# Nanobody design review: a bacterial peptidase U32 C-terminal domain protein

The surface covered by this nanobody was a set of β-strands and adjoining loops, with a hydrophobic patch bordered by glutamates and lysines. It belonged to a bacterial peptidase family U32 C-terminal domain-containing protein. Every structure and binding effect described here was predicted by computation, not measured.

Target sequence: MIMADKKVGKVSHYYNHLGVAIIEVKSPFSVGDTLKFVKHGTGEELFQQAISSIQEEHKQLEKAAKGQSVGVKVDKIVHEGVEVYKI

Starting nanobody: QVQLVEYGGGSVQAGGYLRLSCVASGSISIIVANGWYRQAPGKERELVASIFLSGDTNYADSVKGRFTISRDNAKNTVYLQMNSLKPEDTAVYYCAALLFEGYLKRYWGQGTQVTVSS

Folding the sequences together gives this model.
Amino acid sequence: MIMADKKVGKVSHYYNHLGVAIIEVKSPFSVGDTLKFVKHGTGEELFQQAISSIQEEHKQLEKAAKGQSVGVKVDKIVHEGVEVYKI
Amino acid sequence: QVQLVEYGGGSVQAGGYLRLSCVASGSISIIVANGWYRQAPGKERELVASIFLSGDTNYADSVKGRFTISRDNAKNTVYLQMNSLKPEDTAVYYCAALLFEGYLKRYWGQGTQVTVSS
């Protein structure tokens, strides 16, 4: 049985030269969680990644909270609108 | 550099309403989120409402259904409509803007007092 993944946010911007996705947080996630990045509109899975860095205000955070926008280092390019799930 | 100024604070009786505004000026790069926070005496500052770059909104459970955040990008202004005010809403309200300047940086206003008497 496949458990439903929880949507934790969506990508609002991506800084290519830094490899950083800005994620608008709808539900909490933490360093060490594996996030699934999903193409907006189609639901196609783009990739999964264990998260090693969450950043705000020069600070490395252990946890992203609902209502925050945070910077997350990602290994692949993500476009604005990409949806983010915790698995 | 960004400067934020809050307007619209004051005193009202319980059940009343207020509308706060926050005007941003200065050198404004991309604002990735705006928010309203509040701090009551002896308590930590808490997020009340946020509006994301996408336009999506988020509210603390304690204000959901009573408060509304909105934004006018042409005026660089963020609003907080506060309805059905309660004494526990008494606090200094701060607006905040989160900008990306090579890293995420949050800027704060000086705050505006909201007092709700029973």

Residues are numbered sequentially along each chain, not by an antibody scheme. Initially, the binder's CDR2 lay against target E24, K26 and G67, while CDR3 covered target Y15, I22, V70 and the E56–H58 loop. Each candidate was made from the template, the best design up to that point.

## N58Y

Binder N58, in CDR2, rested against target K66 and G67. Tyrosine was computed to be neutral, and the template stayed. The ring kept the same partners, so its extra bulk apparently added little.

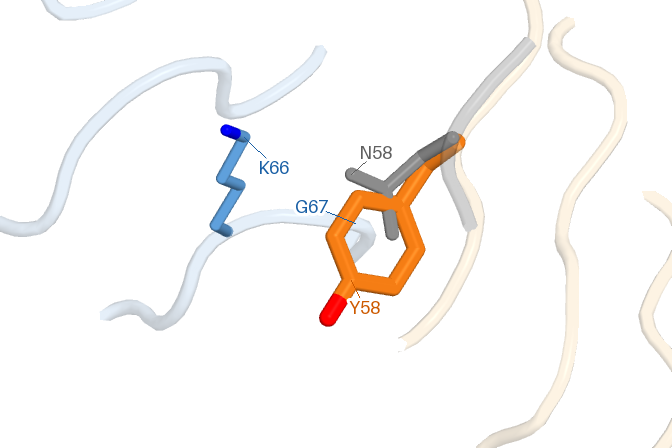
N58Y beside target K66 and G67, with the old side chain gray, the new one orange and target residues blue. These views use one predicted model apiece and draw its polar contacts as dashes; the discussion ignores those that don't recur across predictions.

## D56N and Y103N

Binder D56 in CDR2 formed salt bridges with target K10 and K26, close to target E24, while Y103 in CDR3 contacted target H58. The candidate underperformed in silico. No reliable complex emerged; the loss of charge, of aromatic surface or of both may have been responsible.

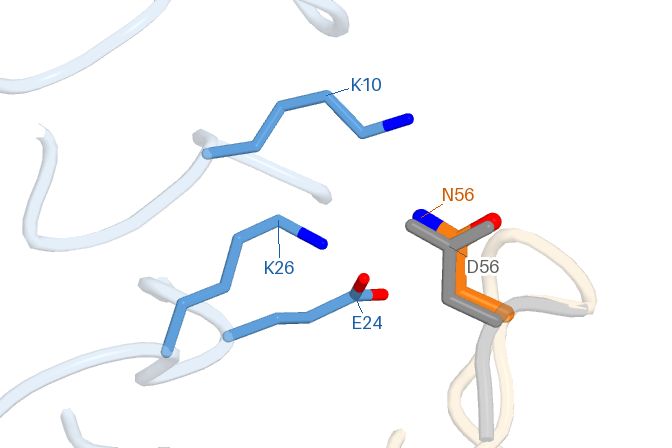
D56N with target K10, E24 and K26.

## F52I and F100R

Binder F52 in CDR2 lay across target E24, K26, G67 and Q68, and F100 in CDR3 met target Y15, L18 and I22. Replacing both was expected to reduce affinity. The binder could not be placed with confidence, so lost aromatic packing remained only a plausible explanation.

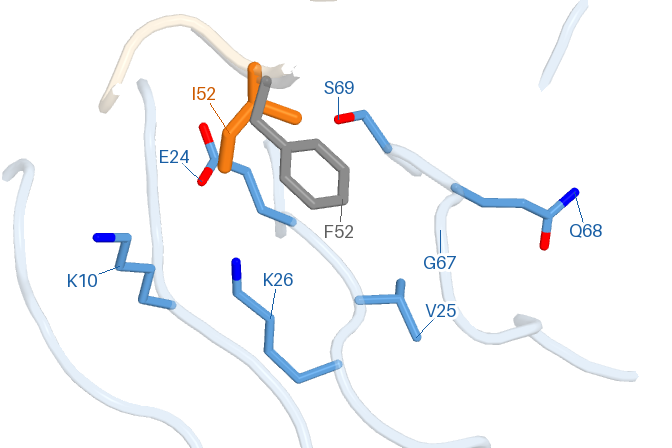
F52I, overlaid on the earlier pose, near target E24, K26, G67 and Q68.

## N58S

Serine shortened binder N58, which contacted target K66 and G67. This candidate outperformed the template in silico and replaced it. S58 only grazed those residues, but binder S50 now packed against target G67, and target K66 gained a backbone hydrogen bond from binder Y59 and a salt bridge with binder D61. The smaller side chain probably let its neighbors settle closer.

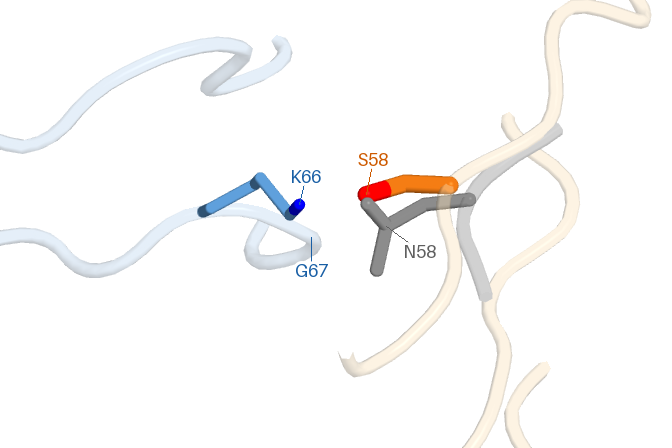
N58S with target K66 and G67.

## S58Y and K105R

Binder S58 lightly touched target K66 and G67, as K105 in CDR3 did target E57. The pair was computed to be unfavorable. R105 stayed peripheral, while Y58 pressed against target K66 and G67, and the recently gained contacts of binder S50 and Y59 disappeared. Renewed bulk at 58 was the likelier cause, though K105R was not tested alone.

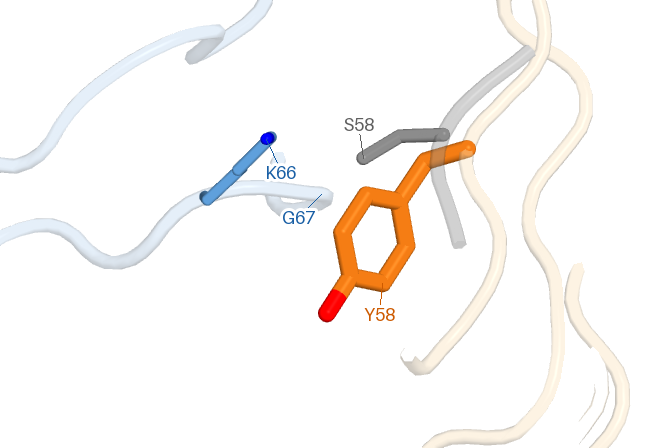
S58Y with target K66 and G67.

## L98Q

In CDR3, binder L98 leaned on target S69. Glutamine was expected to enhance affinity and was carried forward. It kept that contact and hydrogen-bonded to target E56 and the S69 backbone, suggesting that an amide suited this polar spot better than a hydrocarbon. Binder R106 gained a hydrogen bond to target Q68, although the salt bridges from binder D61 to target K66 and binder R106 to target E57 were lost.

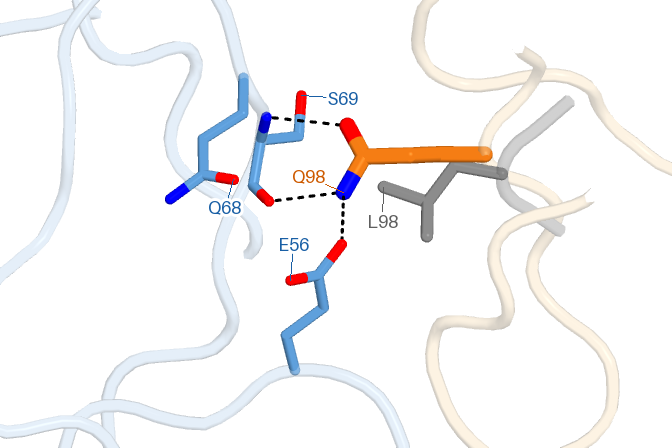
L98Q with target E56, Q68 and S69.

## Q98H

Histidine replaced binder Q98, which linked target E56 and S69. The candidate underperformed by a wide margin in silico. H98 still bonded to target E56 but lost S69, and binder R106 lost its bond to target Q68. The rigid ring probably could not span both partners as glutamine had.

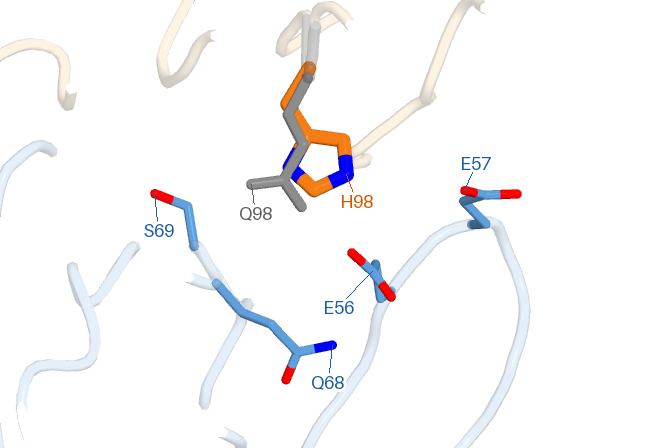
Q98H with target E56, E57, Q68 and S69.

## L53N

Binder L53 in CDR2 made a backbone hydrogen bond to target E24. Asparagine was computed to be unfavorable. That bond disappeared, as did the one between binder R106 and target Q68. Leucine may have helped position the loop, since a side chain can influence even a backbone contact.

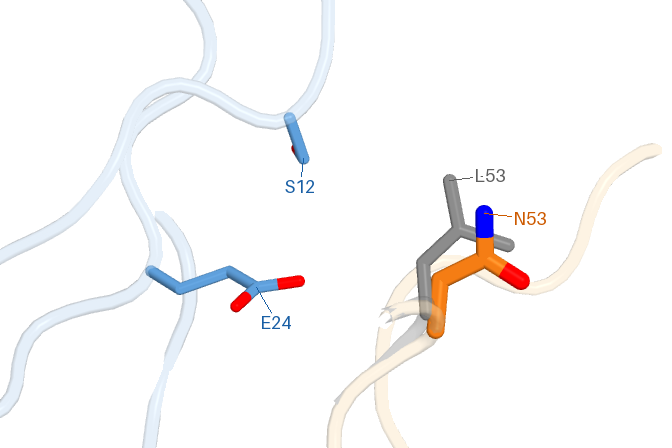
L53N with target S12 and E24.

## S54R

Binder S54, also in CDR2, held target E24 through backbone and side-chain hydrogen bonds. Arginine was expected to reduce affinity. It reached a salt bridge with target E80 but approached the positive charge of target K10, and binder L53 lost its bond to target E24. The new ion pair apparently did not repay the disrupted hydrogen bonds.

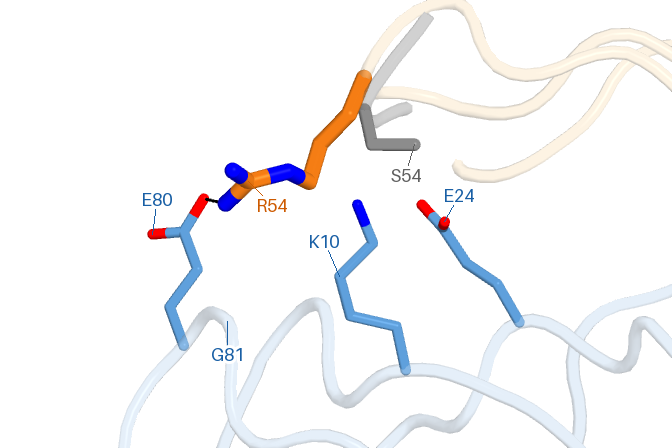
S54R with target K10, E24, E80 and G81.

## F52R and Q98N

Binder F52 covered target E24, K26, G67 and Q68, while binder Q98 bonded to target E56 and S69. Together the mutations were computed to be strongly unfavorable. Modelling gave no dependable arrangement of the complex. Removing the ring and shortening the amide's reach could each have contributed.

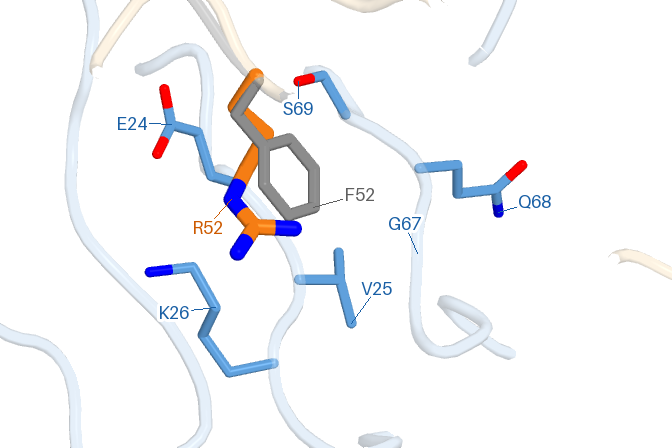
F52R, overlaid on the earlier pose, near target E24, K26, G67 and Q68.

## A33S

Binder A33 in CDR1 made marginal contact with target S69. Expected affinity was essentially unchanged with serine, and alanine stayed. S33 remained just as marginal, its hydroxyl apparently finding no partner.

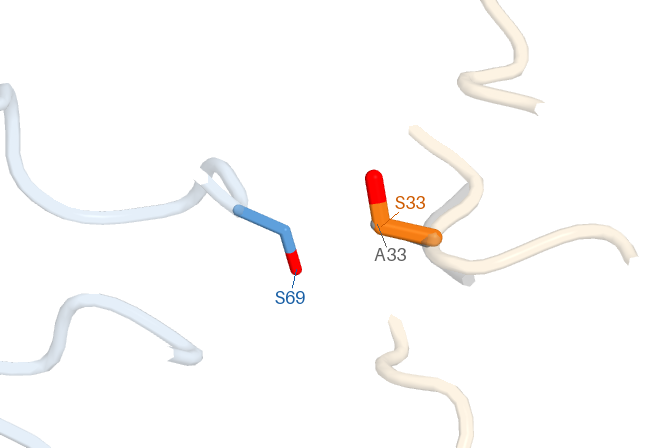
A33S with target S69.

## V32Y and F100E

Binder V32 in CDR1 skimmed target S69, and binder F100 by now rested only on target Y15. In silico, this candidate greatly outperformed the template, and both mutations were kept.

Y32 packed against target H13 and I22, hydrogen-bonded to target Y15 and made a backbone hydrogen bond to target S69. E100 also bonded to target Y15. Binder Y103 gained contacts with target Q55, and binder L47 with target K66, while losses included the backbone bond between binder L104 and target E57. Tyrosine plausibly filled unused space while glutamate supplied a hydrogen-bond acceptor, but neither mutation was tested alone.

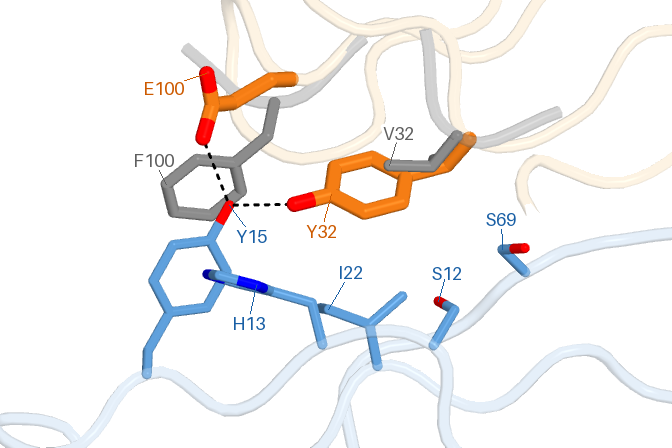
V32Y and F100E with target S12, H13, Y15, I22 and S69.

## A33S beside Y32

In the new template, binder A33 brushed target G67 and S69. Serine performed about equally in silico and was not adopted. Its contacts stayed faint, and the return of packing between binder F52 and target K26 brought no evident benefit.

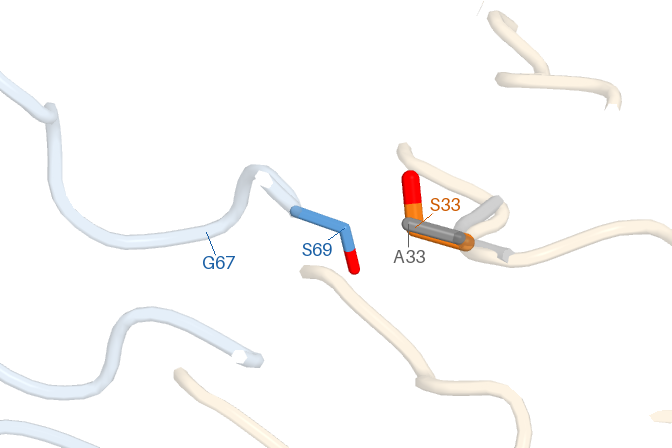
A33S with target G67 and S69.

## D56Y

Binder D56 paired with target K10 and K26, despite the nearby negative charge of target E24. Tyrosine was expected to reduce affinity sharply. It contacted target H40 instead, and binder Y32 lost its hydrogen bonds to target Y15 and S69. Trading the salt bridges for a bulky ring probably shifted the whole binder.

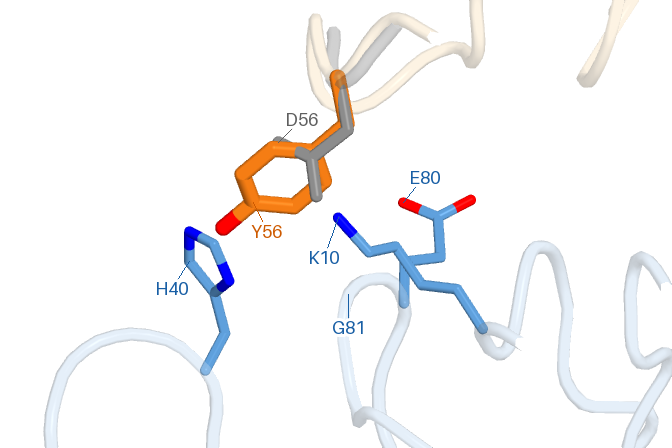
D56Y, with the old binder overlaid on the new pose, near target K10, H40, E80 and G81.

## L104Q

Binder L104 in CDR3 nestled among target I22, E56, S69 and V70. The mutation was computed to be highly unfavorable. Glutamine retained only target I22, probably because a polar amide fitted poorly against the hydrophobic patch formed by I22 and V70.

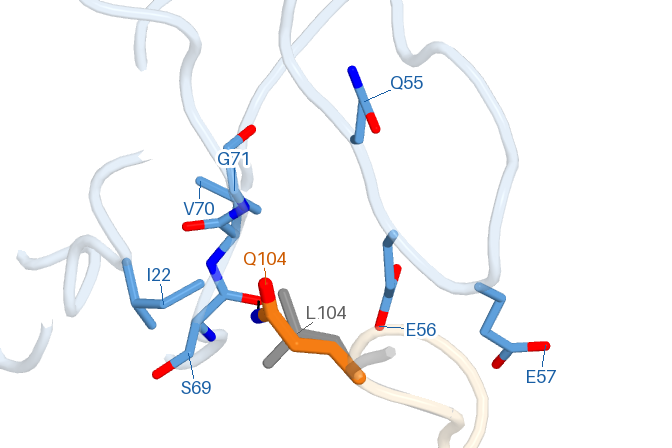
L104Q with target I22, E56, S69 and V70.

## S54H

Histidine replaced binder S54, still a hydrogen-bond partner of target E24. This candidate underperformed in silico. H54 made only glancing contact with target S12, E24 and E80, and binder L53 lost its bond to target E24. As with arginine, the side chain seemed too large to preserve the local geometry.

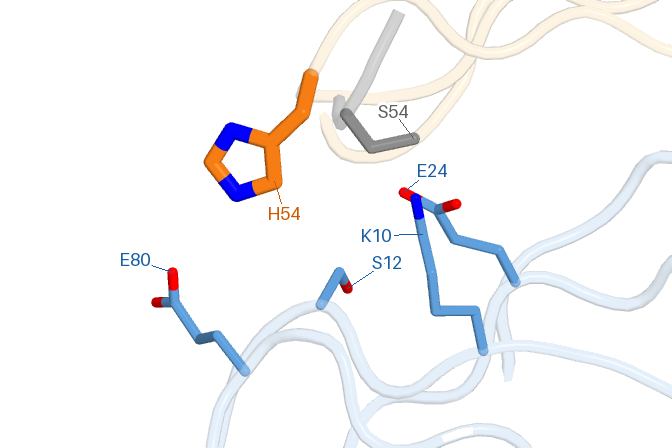
S54H with target K10, S12, E24 and E80.

## K105Y

Binder K105 lay against target E57. A large reduction in affinity was expected with tyrosine. Y105 kept that contact, and binder L47 lost its packing against target K66. Removing a positive charge beside an acidic loop may have mattered, but the contacts did not explain the size of the effect.

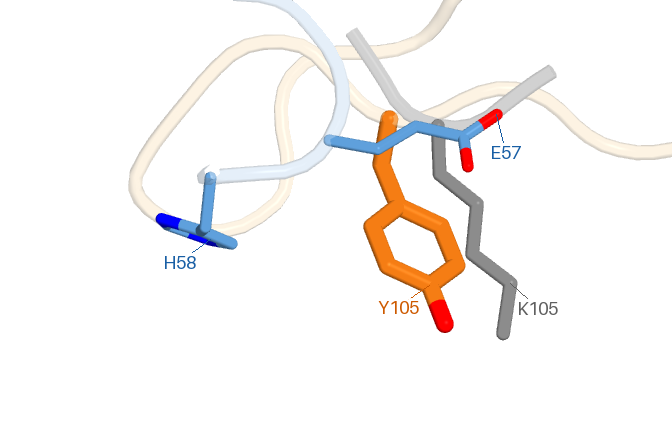
K105Y with target E57 and H58.

## V32Y, N58S, L98Q and F100E together

The best design carried these four mutations. It far outperformed the starting nanobody in silico, and its interface was predicted with confidence.

Final nanobody: QVQLVEYGGGSVQAGGYLRLSCVASGSISIIYANGWYRQAPGKERELVASIFLSGDTSYADSVKGRFTISRDNAKNTVYLQMNSLKPEDTAVYYCAAQLEEGYLKRYWGQGTQVTVSS

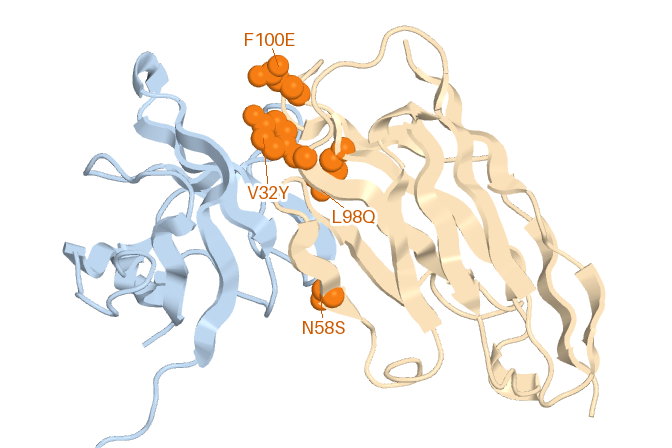
The final complex, with the target pale blue, the binder pale orange and the mutated side chains as orange spheres.

## What this target wants from a binder

In the binder's CDR2, the predictions favored leucine at 53 and a small serine at 54 to hold target E24, aspartate at 56 for target K10 and K26, and a small residue at 58 beside target K66 and G67. Binder F52 offered broad aromatic packing, though it was only replaced alongside other mutations.

In CDR1 and CDR3, they favored glutamine at 98 to link target E56 and S69, hydrophobic leucine at 104 against target I22 and V70, and lysine at 105 beside target E57. The largest computed gain came from binder Y32 and E100 together, both bonding to target Y15. Binder position 33 accepted alanine or serine.

The predictions argued against bulk at binder positions 54, 56 and 58, histidine at 98, amides at 53 and 104, and tyrosine at 105. They also disfavored gaining a salt bridge at the expense of the hydrogen bonds to target E24.